The target is a transcriptional regulator from Methanosarcinaceae.

Target sequence: MLFEQAVSELDLLQRHLAVLKVVAARGPIGILKLSDATGMEVHKIRYSLRILEQNGLIRPSQQGAVLGDNYTGFMETMEQNFRNLENILRTVEEQGKQIEEQ

Starting minibinder: SRNYSDAEKEKAVIKIPQLISELEAALADKPNLDPNHIEYLLQKIVEGFPILYPEKYDPDSWVHADEIDDYVLNLIAQ

Structure prediction before any mutation:
């Protein structure tokens, strides 16, 4: 179960980023159009929109979902955040190799 | 506004109370609470409101969908 939980969290991140990408490119955009663009079911779209709104990356408007105030800051730190995740994954892989070599 | 047939409206009138009862039961089943299933049921309920009230609700509107969610959850919480 250890790896399944980690993969599940990354799958959620991937889905949130897929929604954010479409909002950034095509916003203001509604939930049916987001579903069509991403291939995700509408209830998963709405879940991702809620998470993105809570993080200030998007916000609701009368015309649909639009980018939020934290979007620029998020994009400025995105490369470092991915490098940090890569470093953690390398550390975990190294631990696994050490176990195997015992 | 959208044009819905009388048959579509009649189906929504029947399905919405059934879905609300399913949602209430799912929320009460604490050991088996599944957030994805809760969100699915809410979305199915939300889809019915523009069918019944097409002058008031836009099915593509995130704001309207959230308003309907709040209304339904308040009814259950009573």
């Amino acid at each position: 179960m250890l790896f399944e939980q980690a993969v599940s969290e990354l799958d959620l991140l991937q889905r949130h980023l897929a929604v954010l990408k479409v909002v950034a490119a095509r916003g203001p955009i509604g939930i049916l159009k987001l579903s069509d663009a991403t291939g995700m079911e509408v209830h998963k779209i709405r879940y991702s929109l809620r998470i993105l709104e809570q993080n200030g990356l998007i916000r609701p408007s009368q015309q649909g979902a639009v980018l939020g105030d934290n979007y620029t800051g998020f994009m400025e730190t995105m490369e470092q955040n991915f490098r940090n995740l890569e470093n953690i994954l390398r550390t975990v892989e190294e631990q696994g190799k050490q176990i195997e070599e015992q | 506004s959208r044009n819905y047939s009388d048959a579509e409206k009649e189906k929504a009138v029947i399905k919405i109370p059934q879905l609300i009862s399913e949602l209430e039961a799912a929320l009460a089943d604490k050991p088996n609470l599944d957030p994805n299933h809760i969100e699915y049921l809410l979305q199915k309920i939300v889809e019915g409101f523009p069918i019944l009230y097409p002058e008031k609700y836009d099915p593509d509107s995130w704001v309207h969908a959230d308003e309907i969610d709040d209304y339904v959850l308040n009814l259950i919480a009573q």

All the structures and binding effects described here are computed predictions, not measurements.

## Round 1: Gln43

The binder's Gln43 rests against the target's Val42 and His43 and hydrogen-bonds to its Arg46. Should we expect mutating glutamine 43 to aspartate to leave binding intact, or change it?

Predicted binding changes for the worse, so Gln43 stays. The variant has no reliable bound structure, but aspartate may be too short to reach glutamine's partners.

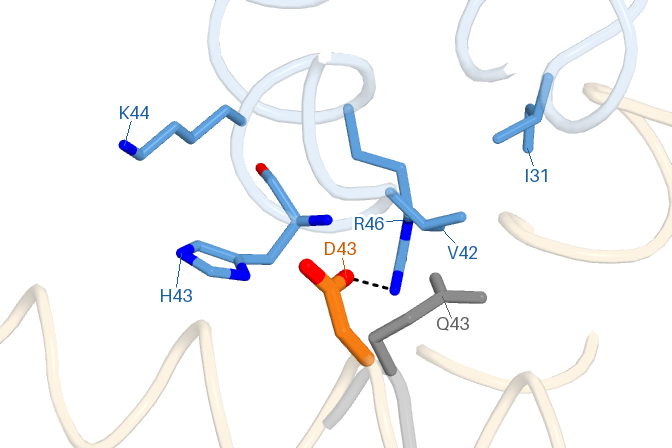
Glutamine 43 to aspartate, with the old side chain gray, the new one orange, and target residues Ile31, Val42, His43, Lys44 and Arg46 blue. These views use one predicted model apiece and draw its polar contacts as dashes; only those that persist from model to model count as bonds in the text.

## Round 2: Asp66

In the binder's third helix, Asp66 forms a salt bridge with the target's Arg46. Will aspartate 66 to leucine let the binder engage more strongly?

Yes, far more strongly in the prediction, making this the best design so far. Leu66 leans on the target's Pro60. The binder's Val63 also gains contact with target Ser61, while its Ala65 stops packing against Arg46. A nonpolar contact with the proline ring seems worth more here than the salt bridge.

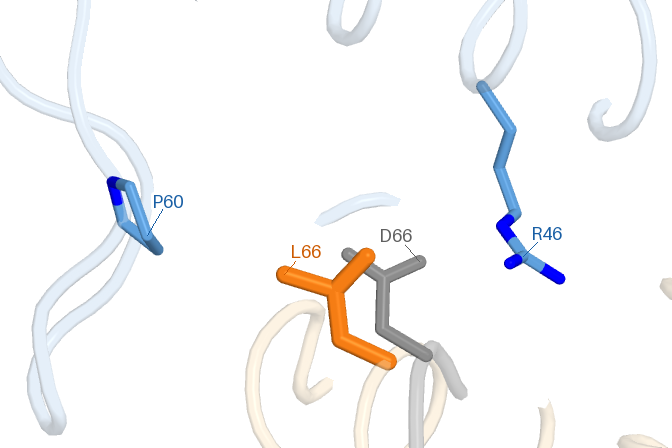
Aspartate 66 to leucine, with target Arg46 and Pro60.

## Round 3: Asp69

Along the same helix, the binder's Asp69 pairs with the target's Arg46. With aspartate 69 to alanine, does the binder become less sticky?

Yes, it is predicted to be far less sticky, and Asp69 is kept. No dependable pose emerges. With Asp66 already gone, this helix may need its remaining salt bridge to Arg46.

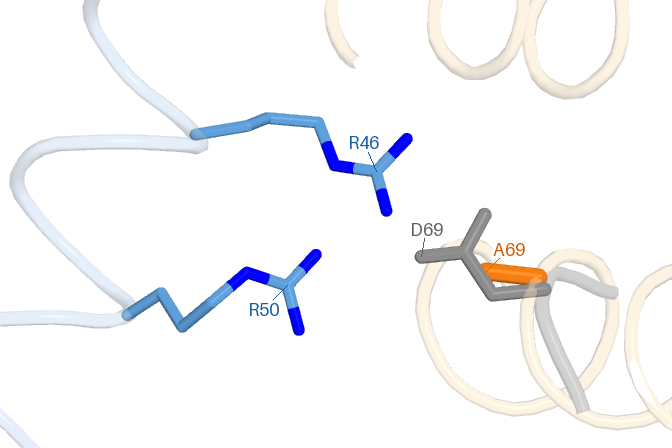
Aspartate 69 to alanine, laid onto the earlier design's pose, with target Arg46 and Arg50.

## Round 4: Leu66

The binder's Leu66 touches the target's Pro60. With leucine 66 to phenylalanine, is binding tightened or loosened?

Greatly loosened, by the look of the prediction, so leucine remains. The variant cannot be placed with confidence. Being nonpolar is apparently not enough, and the rigid aromatic ring may be too bulky for this spot.

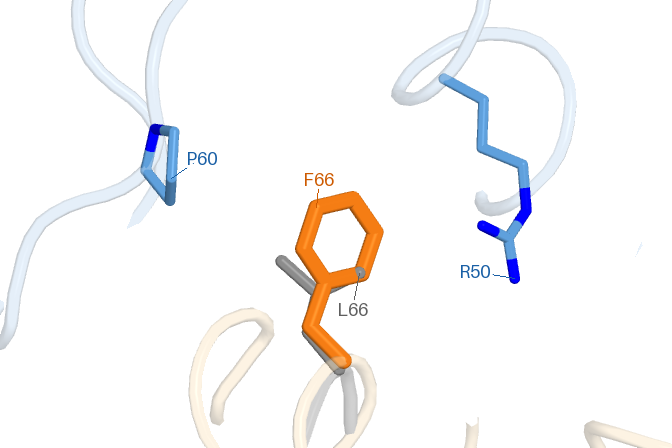
Leucine 66 to phenylalanine, with target Arg50 and Pro60.

## Round 5: Glu39

Glu39, in the binder's second helix, lies against the target's His43, Arg46 and Tyr47 and forms salt bridges with Arg46 and Arg50. Is glutamate 39 to methionine expected to increase affinity?

No, a large decrease is expected, and Glu39 stays. The bound arrangement is uncertain. Methionine has comparable reach but no charge, so losing the attraction to the arginines is the likely cause.

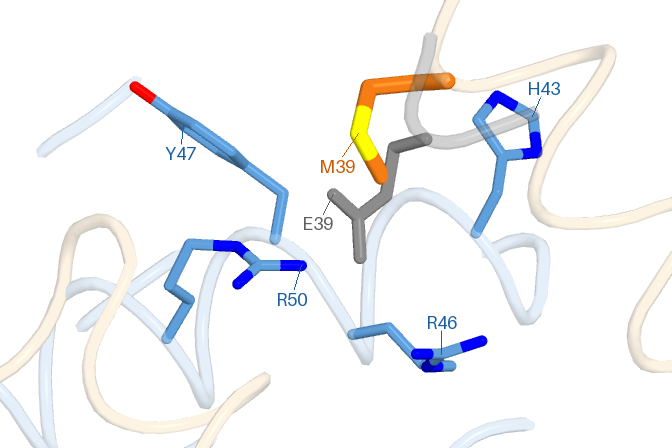
Glutamate 39 to methionine, laid onto the earlier design's pose, with target His43, Arg46, Tyr47 and Arg50.

## Round 6: Asn36

One helical turn earlier, the binder's Asn36 only grazes the target's His43 and Lys44. Should asparagine 36 to glutamate leave binding as it is, or change it?

Computed binding changes for the better, and the mutation joins Leu66 in the best design so far. Glu36 forms a salt bridge with the target's Arg15, and both it and the binder's Pro35 now meet target Tyr47. The added length and charge probably put a little-used position to work.

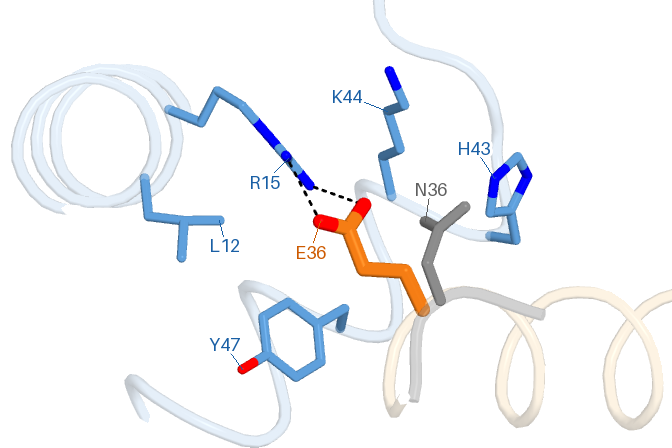
Asparagine 36 to glutamate, with target Leu12, Arg15, His43, Lys44 and Tyr47.

## Round 7: Asp60

Asp60, in a binder loop, nestles against the target's Gly30 and Leu32. Its side chain hydrogen-bonds to the backbone of target Ile31, Leu32 and Lys33 and pairs with the charge of Lys33, while its own backbone bonds to that of Ile31. Will aspartate 60 to methionine make the binder engage more strongly?

No, far less strongly as modelled, so Asp60 is retained. Met60 touches only Leu32, and the binder's Pro59 loses its contact with that residue. Methionine presumably cannot replace a carboxylate as a partner for backbone NH groups.

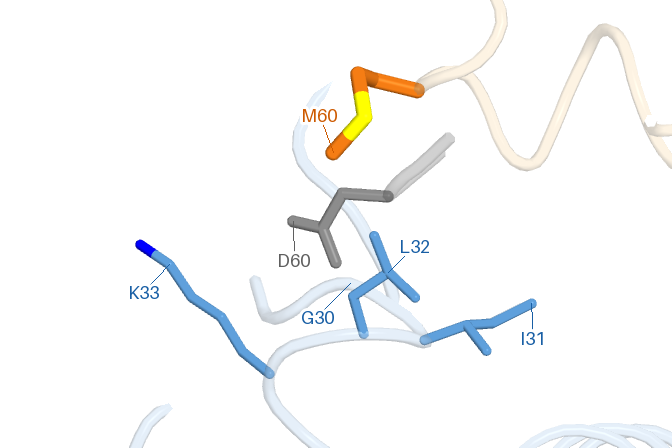
Aspartate 60 to methionine, with target Gly30, Ile31, Leu32 and Lys33.

## Round 8: Asp60

The binder's Asp60 thus still holds the target from Gly30 to Lys33. With aspartate 60 to tyrosine, does the binder become less sticky?

Yes, much less sticky by prediction, and the mutation is dropped. Tyr60 keeps the backbone-to-backbone bond with Ile31 and touches Leu32, but the side-chain hydrogen bonds and salt bridge vanish. A hydroxyl on a large ring seems a poor substitute for a compact charged group.

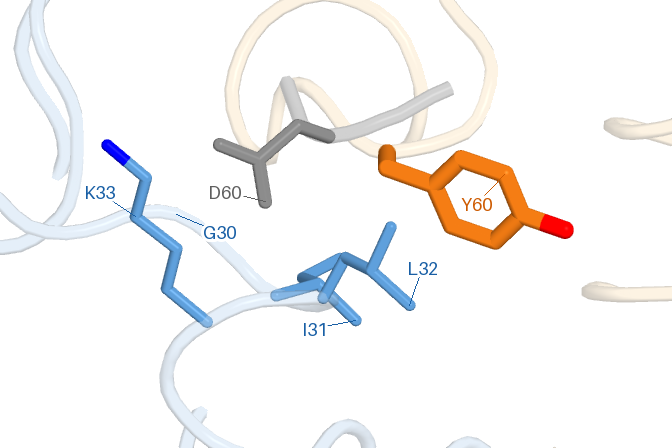
Aspartate 60 to tyrosine, with target Gly30, Ile31, Leu32 and Lys33.

## Round 9: Pro50

Pro50 sits in the binder's second helix and makes no lasting contact with the target. Does proline 50 to valine tighten binding or loosen it?

It tightens predicted binding, and Val50 is carried forward with Glu36 and Leu66. Valine makes no lasting contact either, and the binder's Gln43 loses its hydrogen bond to target Arg46, so the contacts do not explain the gain. Valine may steady the helix by supplying the backbone NH that proline lacks.

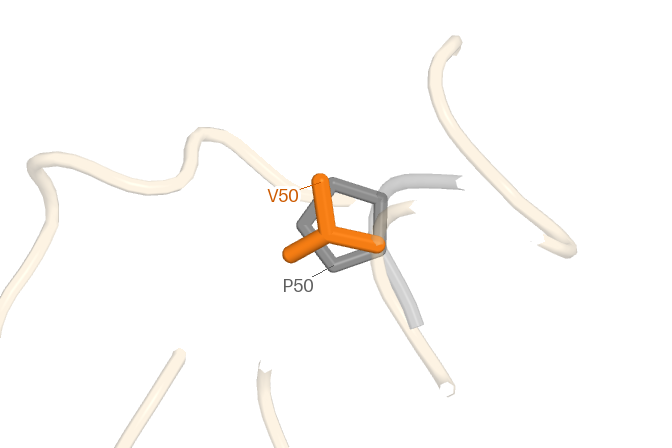
Proline 50 to valine, with no target residue close enough to draw.

## Round 10: Asp69

In the best design so far, the binder's Asp69 forms salt bridges with both Arg46 and Arg50 of the target. Is aspartate 69 to leucine expected to raise affinity?

No, a steep fall is expected, so Asp69 remains. The variant has no trustworthy pose. Leucine offers more bulk than alanine yet also fares badly, which suggests that charge is what counts here.

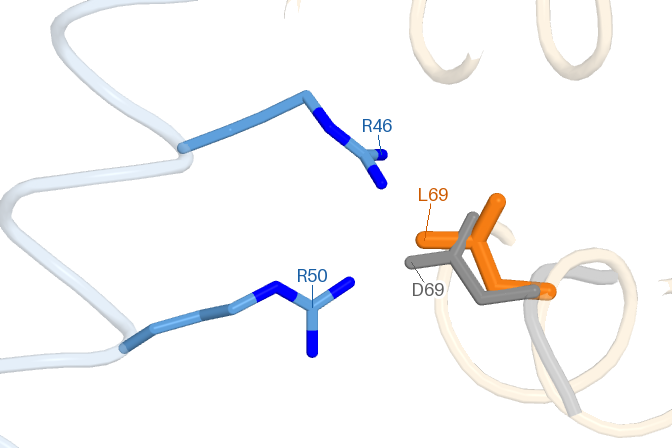
Aspartate 69 to leucine, laid onto the earlier design's pose, with target Arg46 and Arg50.

## Round 11: Asp60

Back in the loop, the binder's Asp60 bonds to the target's backbone and pairs with its Lys33. Should we expect aspartate 60 to glutamine to preserve binding, or change it?

Modelled binding changes much for the worse, and aspartate stays. Gln60 keeps the backbone bond to Ile31, the contact with Leu32, and hydrogen bonds to the backbone of Leu32 and Lys33. It loses the salt bridge, the Gly30 contact and the side-chain bond to Ile31. A partial, uncharged network is apparently insufficient.

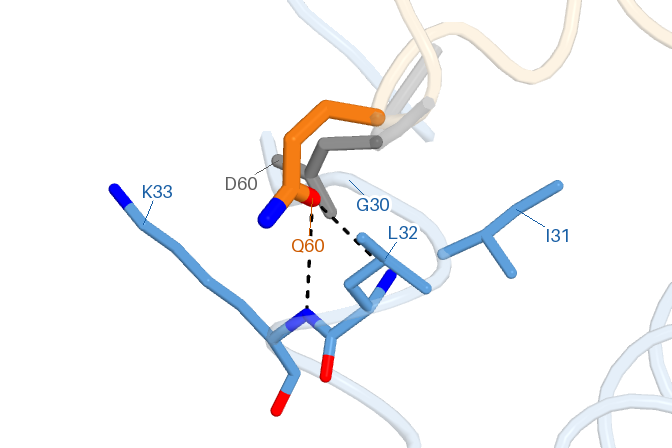
Aspartate 60 to glutamine, with target Gly30, Ile31, Leu32 and Lys33.

## Round 12: Asp60

The binder's Asp60 reaches target residues Gly30 to Lys33 with a short polar side chain. Will aspartate 60 to serine, shorter still, let the binder engage more strongly?

No, far less strongly in the computation, so serine is set aside. Ser60 retains only the backbone bond to Ile31 and the Leu32 contact, and the binder's Pro59 comes away from Leu32. Small size and polarity do not seem to make up for the carboxylate.

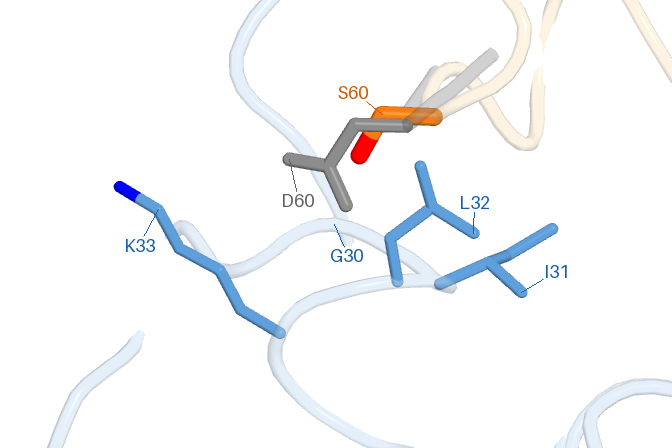
Aspartate 60 to serine, with target Gly30, Ile31, Leu32 and Lys33.

## Round 13: Glu36

The binder's Glu36 pairs with the target's Arg15 and rests on its Tyr47. With glutamate 36 to tyrosine, does the binder become less sticky?

No, it is predicted to be about equally sticky, and Glu36 is kept. Tyr36 lies against target Leu12, Arg15, His43, Lys44 and Tyr47 and hydrogen-bonds to Arg15, while the binder's Glu39 stops packing against target Arg50. Broader contact may roughly repay the lost salt bridge.

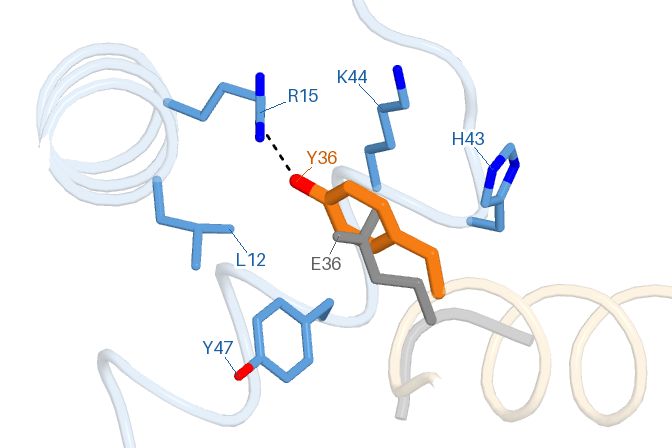
Glutamate 36 to tyrosine, with target Leu12, Arg15, His43, Lys44 and Tyr47.

## Round 14: Gln18

Gln18, in the binder's first helix, has no consistent partner on the target. With glutamine 18 to glutamate, is binding tightened or loosened?

Seemingly neither, according to the prediction, so Gln18 stays. Glu18 finds no partner either. Extra negative charge probably does little unless it sits near a positive group on the target.

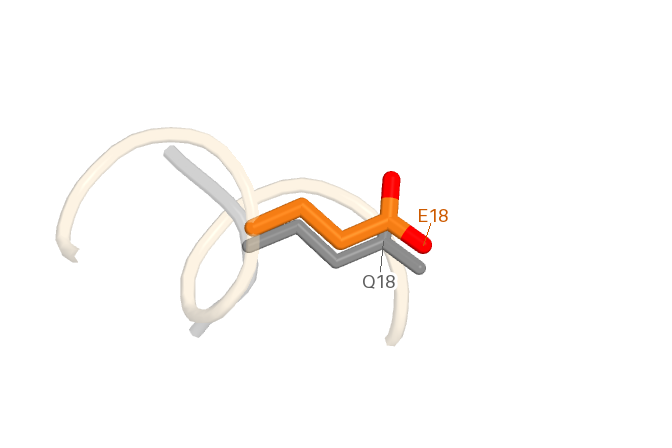
Glutamine 18 to glutamate, with no target residue close enough to draw.

## Round 15: Val63

Val63, in the binder's third helix, touches the target's Pro60, Ser61 and Gln62. Is valine 63 to glutamate expected to increase affinity?

No, essentially no change is expected, and valine remains. Glu63 touches the same residues. None of them is charged, which may be why the carboxylate adds nothing.

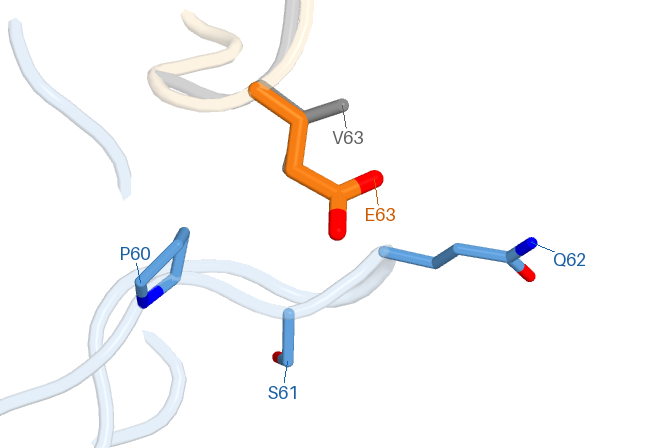
Valine 63 to glutamate, with target Pro60, Ser61 and Gln62.

## Round 16: Glu39

The binder's Glu39 sits among the target's His43, Arg46, Tyr47 and Arg50, pairing with both arginines. Should glutamate 39 to leucine leave binding intact, or alter it?

It alters predicted binding greatly for the worse, so Glu39 is retained. The variant settles into no convincing pose. As with methionine, a nonpolar side chain seems unable to compensate for the salt bridges.

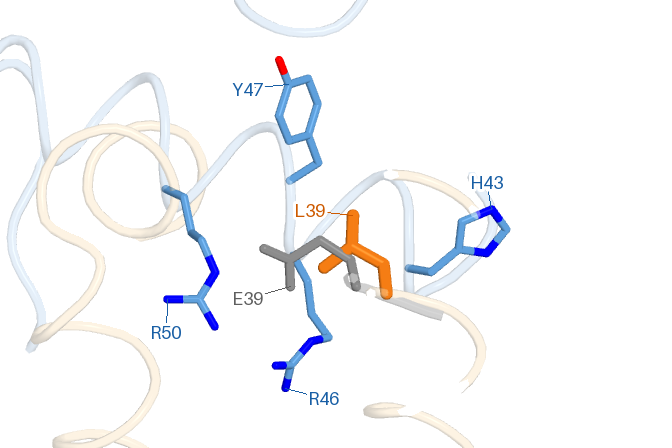
Glutamate 39 to leucine, laid onto the earlier design's pose, with target His43, Arg46, Tyr47 and Arg50.

## Round 17: Asp60

The binder's Asp60 offers its carboxylate to the target's Lys33 and the adjoining backbone. Will aspartate 60 to leucine, a side chain of similar shape, let the binder engage more strongly?

No, it is predicted to engage far less strongly, and Asp60 stays. No reliable complex is available to inspect, but the result fits the other mutations here: this site appears to need aspartate's charge and hydrogen bonds together.

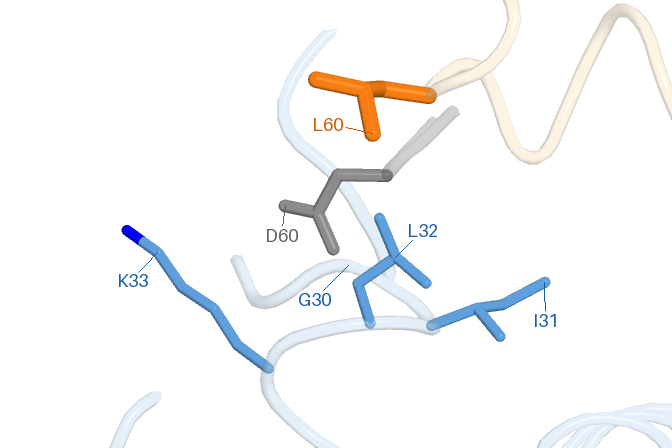
Aspartate 60 to leucine, with target Gly30, Ile31, Leu32 and Lys33.

## What the predictions favor

The best design overall combines asparagine 36 to glutamate, proline 50 to valine and aspartate 66 to leucine. It is predicted to bind far better than the start, with a confidently modelled interface.

Its sequence: SRNYSDAEKEKAVIKIPQLISELEAALADKPNLDPEHIEYLLQKIVEGFVILYPEKYDPDSWVHALEIDDYVLNLIAQ

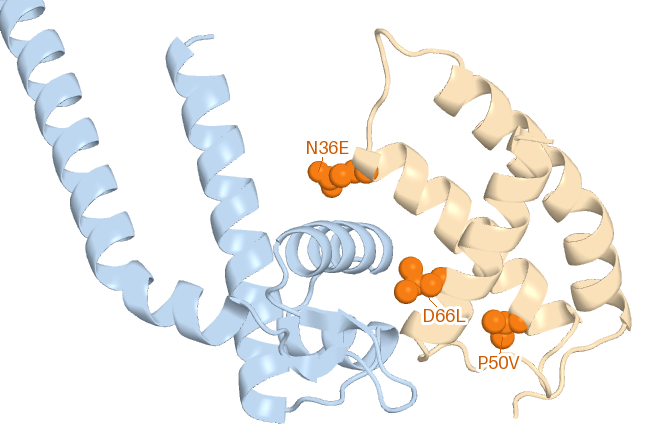
The whole final complex, with the target pale blue, the binder pale orange, and side chains that differ from the start as orange spheres.

The predictions favor acidic side chains placed directly against the target's positive groups. The binder's Glu39 and Asp69 share target Arg46 and Arg50, while its Asp60 holds target Lys33 and the neighboring backbone. At binder position 36, near target Arg15 and Tyr47, glutamate improves on asparagine and tyrosine does about as well as glutamate.

Nonpolar contacts complete the interface. The target's Pro60 is best served by leucine at binder position 66, ahead of aspartate or phenylalanine. The binder's Trp62 lies against target Ile31, Leu49, Glu53, Ile58 through Pro60, and Ala65, and looks like an anchor, although no mutation tests it. Elsewhere on the binder, glutamine is favored over aspartate at 43 and valine over proline at 50, while 18 and 63 accept glutamate without benefit.

Above all, the predictions argue against removing the negative charge at binder positions 39, 60 or 69, and against putting a bulky phenylalanine ring at 66.